# Editing a nanobody against a DUF1413 protein

The target is a DUF1413 domain-containing protein from Bacillota.

Target sequence: MIITSETSLSDLFEIAIKATKDLSPNEEFIVKDLFRGFEWNRIPKGNRTKLGSQFFTYVNSNKCENIIALGKTAQNQQRYKSTI

Starting nanobody, numbered sequentially along the chain: DVQLVESGGGLVQAGGSLRLSCAASGFTFGDSTMYWGRQAPGKGREWVSGIKQGKDTTAYASSVKGRFTISRDNAKNTLYLQMNNLKPEDTALYYCARLVWNESGGGIDYYFHWGQGTQVTVSS

The two are predicted to dock like this:
Amino acid sequence: MIITSETSLSDLFEIAIKATKDLSPNEEFIVKDLFRGFEWNRIPKGNRTKLGSQFFTYVNSNKCENIIALGKTAQNQQRYKSTI
Amino acid sequence: DVQLVESGGGLVQAGGSLRLSCAASGFTFGDSTMYWGRQAPGKGREWVSGIKQGKDTTAYASSVKGRFTISRDNAKNTLYLQMNNLKPEDTALYYCARLVWNESGGGIDYYFHWGQGTQVTVSS
């Protein structure tokens, strides 16, 4: 799927979830890392914020068993870790 | 209403062990991701460990991995931190925490609710 400024939040979320399947065990990441740099730059800032919030909610739900939220980076971005 | 009460801290020699407890009340403990953090004198609070609602999903700061073990007993609403092979640099006020959040129209506001802390002092 080609990401544009018009790509829906639900599609962006699905892309993010799918990207987590390619993480190595114990790999730490932020949501931005789940996209190629040029893909991330296409996402409007409002949707970046909403995507971050949705991903956080998903990680902290009982539906996500393999990712845990960590503290934030020095740049105030939420860190995560794959636990498998 | 929400209470997080840490206990089990104390003075211990390097190489020793301590087990911290955090008694939780005022929220649904079994649905919460729980954390331990610590604050050494003159430093900011740092994340130490976390455990998801399912007790199999745990994570640790690199400085404590292999030495500390987080666990939980959802029937007792209690979070634990087993600390082995303690070092002087582990000296800190240790806090348990839960993540509190609410959804708003444009995103999620969240914060950690921390307990009062229990002092751990590791002598050389």

Every structure and binding effect described here is a computational prediction, not a measurement.

## 1. Thr57Ile

The binder's Thr57, in CDR2, rests against target Glu65 and hydrogen-bonds to its backbone. Replacing it with isoleucine is predicted to be neutral, so the starting design remains the parent sequence. Ile57 loses the hydrogen bond but touches both Glu65 and Thr83 on the target. The extra packing may offset the missing hydroxyl.

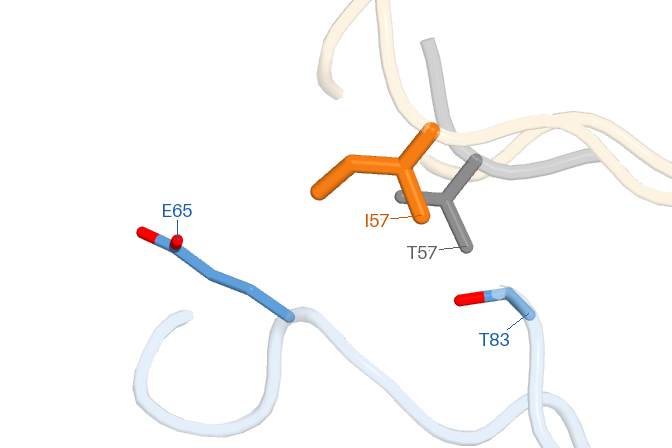
Thr57Ile beside target Glu65 and Thr83, with the old side chain gray, the new one orange and target residues blue. Each close-up shows one of several predicted models, with close polar atoms joined by dashes; the text follows the consensus of the predictions, so the two can differ.

## 2. Gly50Ala + Leu99Val + Tyr110Phe

Gly50 in CDR2 grazes target Ile68. In CDR3, Leu99 and Tyr110 lie against target Phe56, and the tyrosine also contacts target Lys72 and hydrogen-bonds to target Gln78. With the three edits, predicted binding is weaker, and they are dropped. The mutant has no reliable docking arrangement. Crowding at 50, a shorter side chain at 99 and the lost hydroxyl at 110 could each contribute.

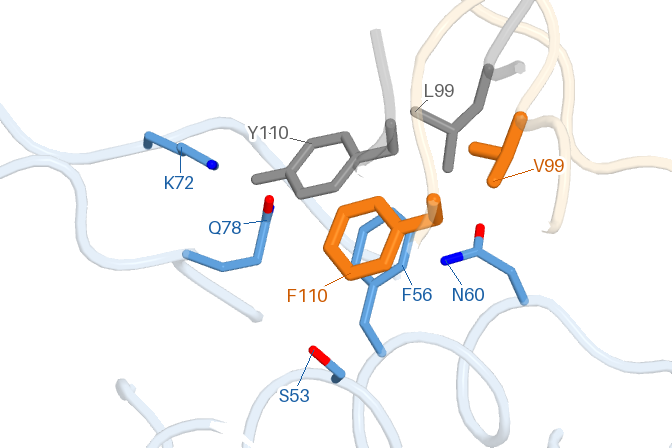
Tyr110Phe and Leu99Val with target Ser53, Phe56, Asn60, Lys72 and Gln78.

## 3. Tyr110Ser + Tyr111Ser

Two CDR3 tyrosines become serine. Tyr110 meets target Phe56, Lys72 and Gln78, while Tyr111 has no lasting target contact. The pair is expected to enhance affinity, and this mutant becomes the parent sequence. Ser110 gives up Lys72 but keeps the Phe56 contact and the hydrogen bond to Gln78. A small hydroxyl side chain may fit more easily here, although the two edits cannot be credited separately.

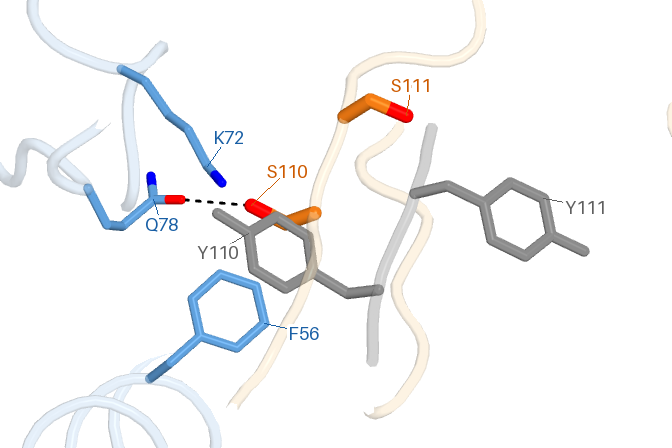
Tyr110Ser and Tyr111Ser with target Phe56, Lys72 and Gln78.

## 4. Lys52Arg

Lys52 in CDR2 hydrogen-bonds to the target backbone at Val59, Cys64 and Ile67, and lies along target Glu65 and Ile68. Arginine is computed to be unfavorable, so lysine stays.

Arg52 keeps those contacts and adds a bond to the backbone of target Ser61, but the binder shifts. Its Trp101 trades target Asn60 for Ser53, its Trp47 leaves target Lys81, and its Ile108 loses a backbone hydrogen bond to target Ser53. Accommodating the larger charged group appears to cost more elsewhere than it gains locally.

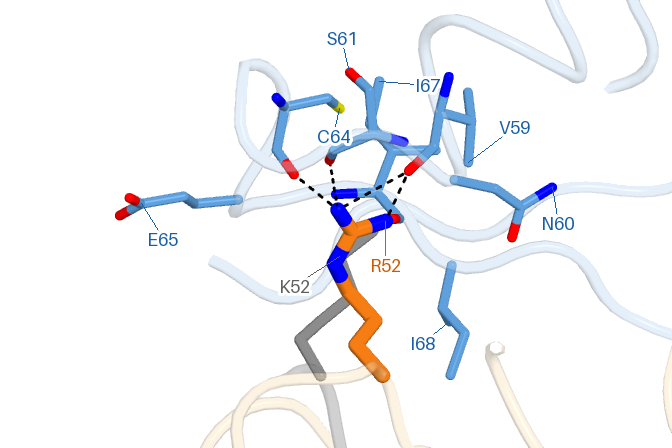
Lys52Arg among target residues including Val59, Ser61, Cys64 and Ile67.

## 5. Thr58Gln

Thr58 in CDR2 only brushes target Thr83. Glutamine leaves predicted binding essentially unchanged and is not adopted. Gln58 engages Thr83 no more closely, although the binder's Thr57 gains packing against target Glu65. Position 58 seems too peripheral for this polar exchange to matter.

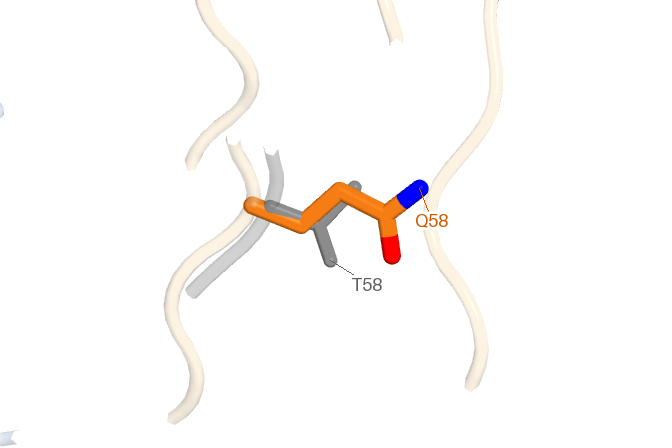
Thr58Gln, with no target residue near enough to draw.

## 6. Phe112Ile

The ring of Phe112, in CDR3, sits against Leu70 and Gly71 on a target strand. Isoleucine brings a predicted gain and enters the parent sequence. Ile112 retains only the Gly71 contact, so added contacts do not explain the result. A compact aliphatic group may simply sit more comfortably against this strand.

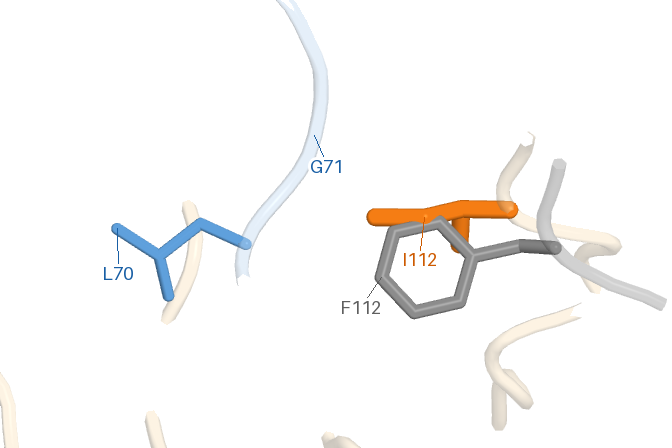
Phe112Ile next to target Leu70 and Gly71.

## 7. Asn102Ser + Ile108Val + Ser110Tyr

All three edits fall in CDR3, where Asn102 has no regular target partner. Ile108 packs against Ser53 and Phe56 on a target helix, and its backbone hydrogen-bonds to Ser53. Ser110 touches target Phe56 and bonds to target Gln78.

The combination is predicted to be strongly deleterious and is discarded. No dependable bound structure emerges. Restoring Tyr110 partly reverses mutant 3, and valine offers the helix less surface, but the individual effects are unresolved.

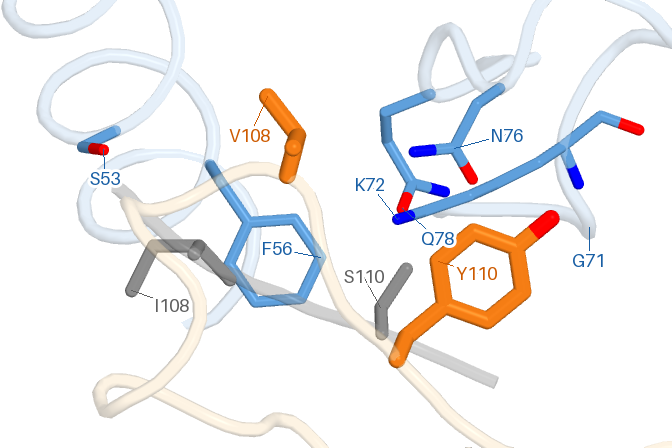
Ser110Tyr and Ile108Val overlaid on the parent's pose, near target Ser53, Phe56, Lys72 and Gln78.

## 8. Ile112His

The binder's Ile112 rests on target Gly71. With histidine there, predicted binding is much weaker, and isoleucine is retained. His112 makes no persistent contact, and the binder moves. Its Leu99 and Trp101 find new packing, but its Thr33 leaves target Ile68, and its Tyr35 and Thr57 lose their bonds to the backbone of target Ala69 and Glu65. A polar ring probably suits this spot less well than either nonpolar residue tried.

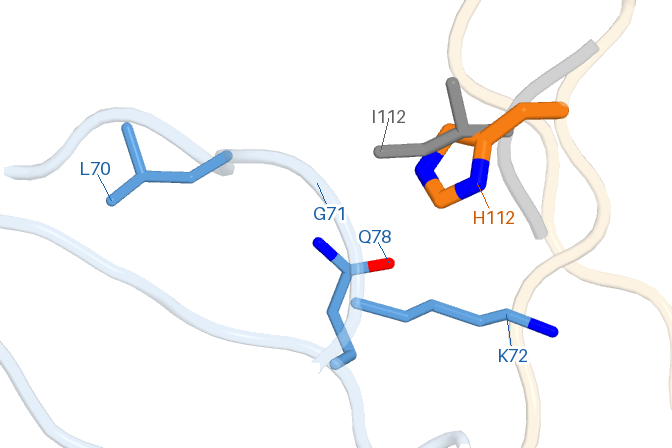
Ile112His with target Leu70, Gly71, Lys72 and Gln78, the parent overlaid on the mutant's pose.

## 9. Gly50Ser + Thr58Tyr + Leu99Ile

The binder's Gly50 and Thr58 lightly touch target Ile68 and Thr83, respectively, and its Leu99 leans on target Phe56. This mutant shows a large predicted loss and is set aside. Its placement is too uncertain to assign contacts. Like mutant 2, it adds a side chain at 50 and a beta-branched residue at 99, either of which might disturb the fit, as might the bulky Tyr58.

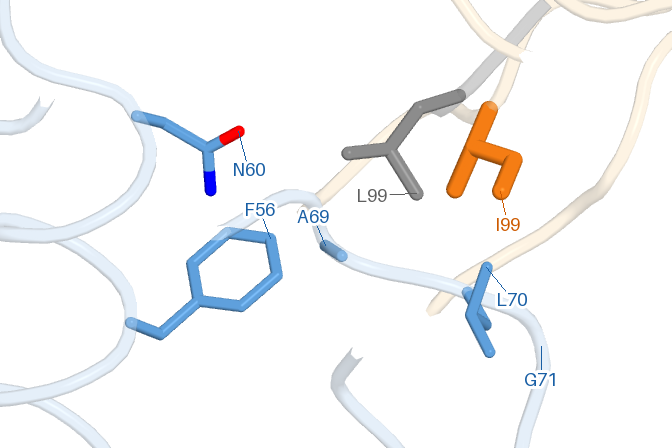
Leu99Ile overlaid on the parent's pose, with target Phe56, Asn60, Ala69, Leu70 and Gly71.

## 10. Gly50Ala + Ile51Val

Gly50 and Ile51, neighbors in CDR2, both make marginal contact with target Ile68. Together the edits are expected to reduce affinity sharply, and neither is kept. The mutant cannot be placed reliably on the target. That is true of each mutant replacing Gly50, which suggests little room for a side chain there, though none tests that edit alone.

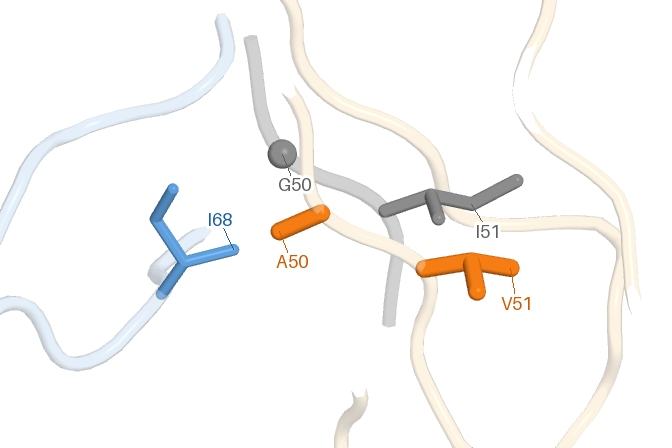
Gly50Ala and Ile51Val beside target Ile68.

## 11. Ile108Leu

Ile108 in CDR3 meets the target helix through packing with Ser53 and Phe56 and a hydrogen bond from its own backbone to Ser53. Its isomer leucine is computed to be highly unfavorable, so the parent sequence stands. Leu108 holds no stable target contact. Since size and hydrophobicity hardly change, the likely cause is shape: branching next to the backbone may help set the loop against the helix.

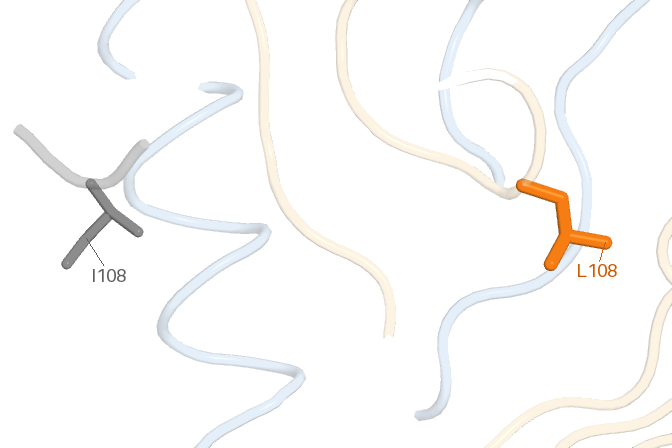
Ile108Leu, with the parent overlaid on the mutant's pose and no target residue near enough to draw.

## 12. Tyr35Asn

Tyr35 in CDR1 lies against target Ile68 and hydrogen-bonds to the backbone of target Ala69. Asparagine produces a large predicted loss and is rejected. Asn35 scarcely reaches Ala69, and the binder repositions. Its Leu99 picks up target Ala69 and Leu70 and its Trp101 target Gly52, while its Ile108 lets go of target Ser53 and Phe56. Asparagine can form hydrogen bonds but is probably too short to make this one.

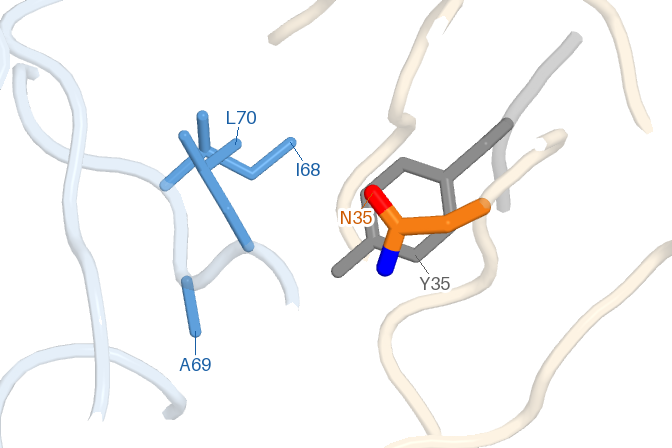
Tyr35Asn facing target Ile68, Ala69 and Leu70.

## 13. Ser32Asp + Asp109Ser

Ser32 in CDR1 has no consistent target contact, whereas Asp109 in CDR3 forms a salt bridge with target Lys72. The double edit is predicted to be deleterious and is not carried forward. Neither new residue engages the target steadily, although the binder's Lys55 gains contacts with target Asn62 and Glu65. The lost charge pair is a plausible cause, but Asp32 may contribute.

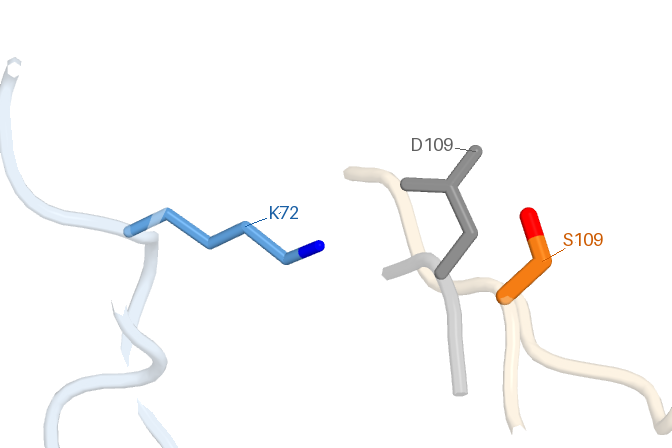
Asp109Ser near target Lys72.

## 14. Tyr35Arg

Arginine replaces the binder's Tyr35, the partner of target Ile68 and the Ala69 backbone. Predicted binding is far weaker, and tyrosine stays. The mutant has no well-defined bound position. Arginine has the length that asparagine lacks, so reach alone seems insufficient. The site appears to prefer an uncharged ring tipped with a hydroxyl.

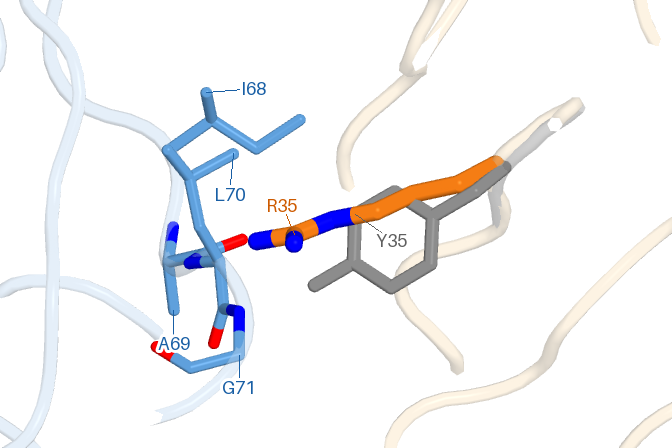
Tyr35Arg overlaid on the parent's pose, with target Ile68, Ala69, Leu70 and Gly71.

## 15. Asn102Arg

Asn102 in CDR3 makes no sustained contact with the target. Changing it to arginine is predicted to be beneficial, and the edit joins the parent sequence. Arg102 has no steady partner either, so the contacts leave this result unexplained. Effects on loop conformation or long-range electrostatics are possible.

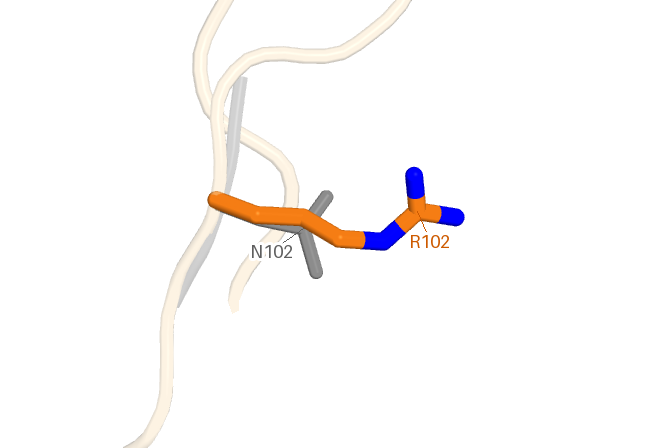
Asn102Arg, with no target residue close enough to show.

## 16. Tyr35Arg + Ile51Asp + Lys52Arg

All three binder residues touch target Ile68, Ile51 only faintly. Tyr35 also bonds to the target backbone at Ala69, and Lys52 does so at Val59, Cys64 and Ile67. The set is expected to reduce affinity greatly and is dropped. No trustworthy complex is obtained. Each arginine is already unfavorable alone in the predictions, and Asp51 may add a penalty by placing charge at a position that usually faces the nanobody's core.

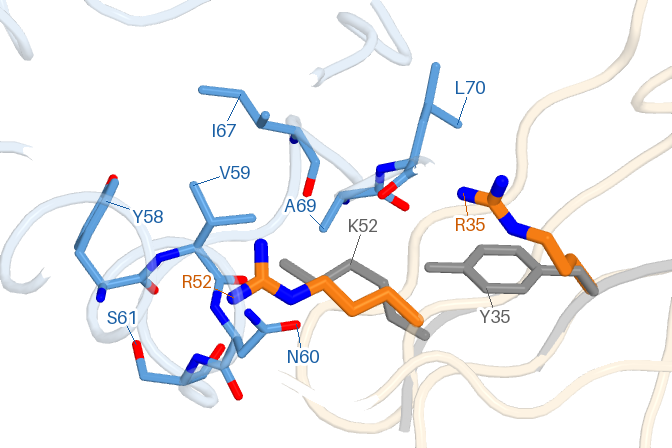
Lys52Arg and Tyr35Arg overlaid on the parent's pose, with target residues including Val59, Ile67 and Ala69.

## 17. Lys52Ile + Ile108Gln + Asp109Tyr

The binder's Lys52 bonds to the backbone of target Val59, Cys64 and Ile67, and its Ile108 sits on target Ser53 and Phe56. Its Asp109 now only skims target Lys72. These edits are computed to be very unfavorable, leaving the parent sequence as it is. The mutant's docking is uncertain. An isoleucine side chain cannot donate lysine's hydrogen bonds, and glutamine makes a nonpolar contact polar, so two anchors may be lost together.

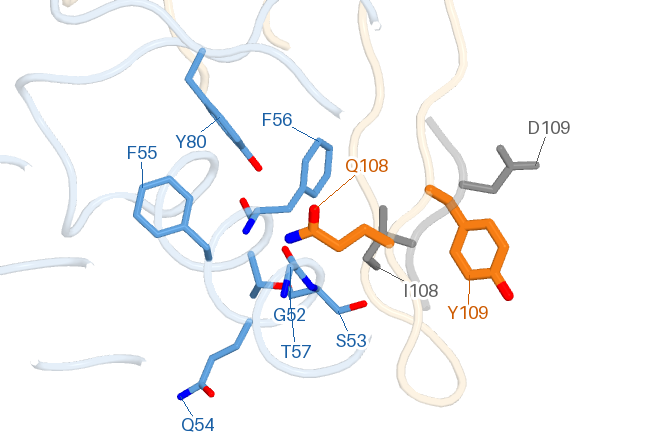
Ile108Gln and Asp109Tyr overlaid on the parent's pose, with target residues including Ser53, Phe56 and Tyr80.

## 18. Phe29Val + Gln53Arg + Ala59Phe

Phe29 in CDR1 has no lasting target contact. In CDR2, Gln53 hydrogen-bonds to the backbone of target Asn60, and Ala59 touches target Lys81. Predicted binding is stronger, and all three edits are kept.

Val29 still has no steady partner, Arg53 preserves the backbone bond, and Phe59 spans target Ile68, Leu70 and Lys81. The binder's Lys55 gains packing and a hydrogen bond with target Asn62, and its Lys52 gains target Glu65, while its Thr33 and Trp47 lose target Ile68 and Lys81, respectively. Covering the nonpolar strand surface with a ring is a likely benefit, but no mutant isolates it.

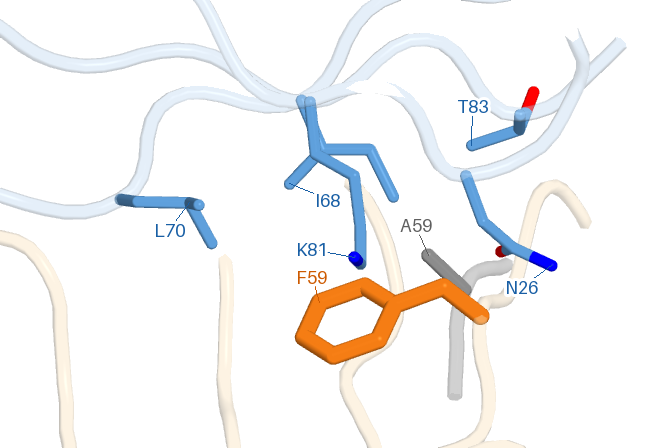
Ala59Phe with target Asn26, Ile68, Leu70, Lys81 and Thr83.

## The resulting design and what the target favors

Mutant 18 is the best design overall, with much stronger predicted binding than the start and a confidently modelled interface. It carries Phe29Val + Gln53Arg + Ala59Phe + Asn102Arg + Tyr110Ser + Tyr111Ser + Phe112Ile.

Final sequence: DVQLVESGGGLVQAGGSLRLSCAASGFTVGDSTMYWGRQAPGKGREWVSGIKRGKDTTFYASSVKGRFTISRDNAKNTLYLQMNNLKPEDTALYYCARLVWRESGGGIDSSIHWGQGTQVTVSS

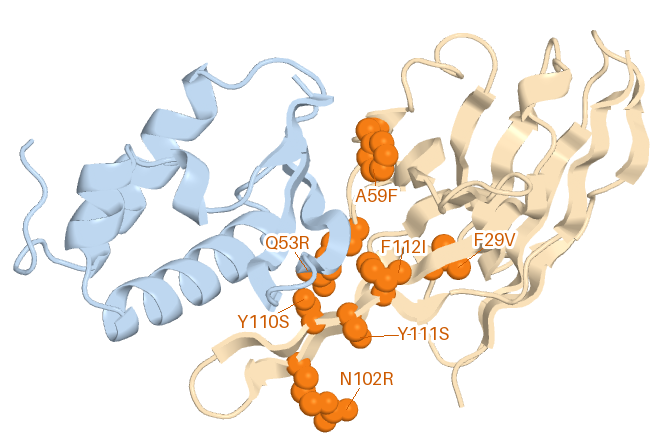
The final complex, with the target pale blue, the binder pale orange and side chains that differ from the start as orange spheres.

The predictions favor a binder whose side chains hydrogen-bond to the target's exposed backbone. In the final design, Tyr35 reaches target Ala69 and Lys52 reaches target Val59 and Ile67, while Arg53, Lys55 and Thr57 bond to target Asn60, Asn62 and Glu65. Tyrosine at 35 and lysine at 52 are preferred over the alternatives tried, whereas position 57 tolerates isoleucine.

They also favor closely fitted packing on two surfaces. The binder's Leu99, Trp101 and Ile108 gather around Phe56 on the target helix, joined by a small Ser110 that bonds to target Gln78. Along the target strand from Ile68 to Gly71, the binder supplies aromatic Trp47 and Phe59 and aliphatic Ile112. Support for Ser110 and Phe59 comes from combined edits, and Arg102 is favored without an evident contact.

The predictions argue against asparagine or arginine at binder position 35, arginine at 52, leucine at 108 and histidine at 112. More tentatively, they favor leaving Gly50, Leu99 and Asp109 alone. At this interface, matching charge or hydrophobicity appears insufficient unless the side chain's shape also fits.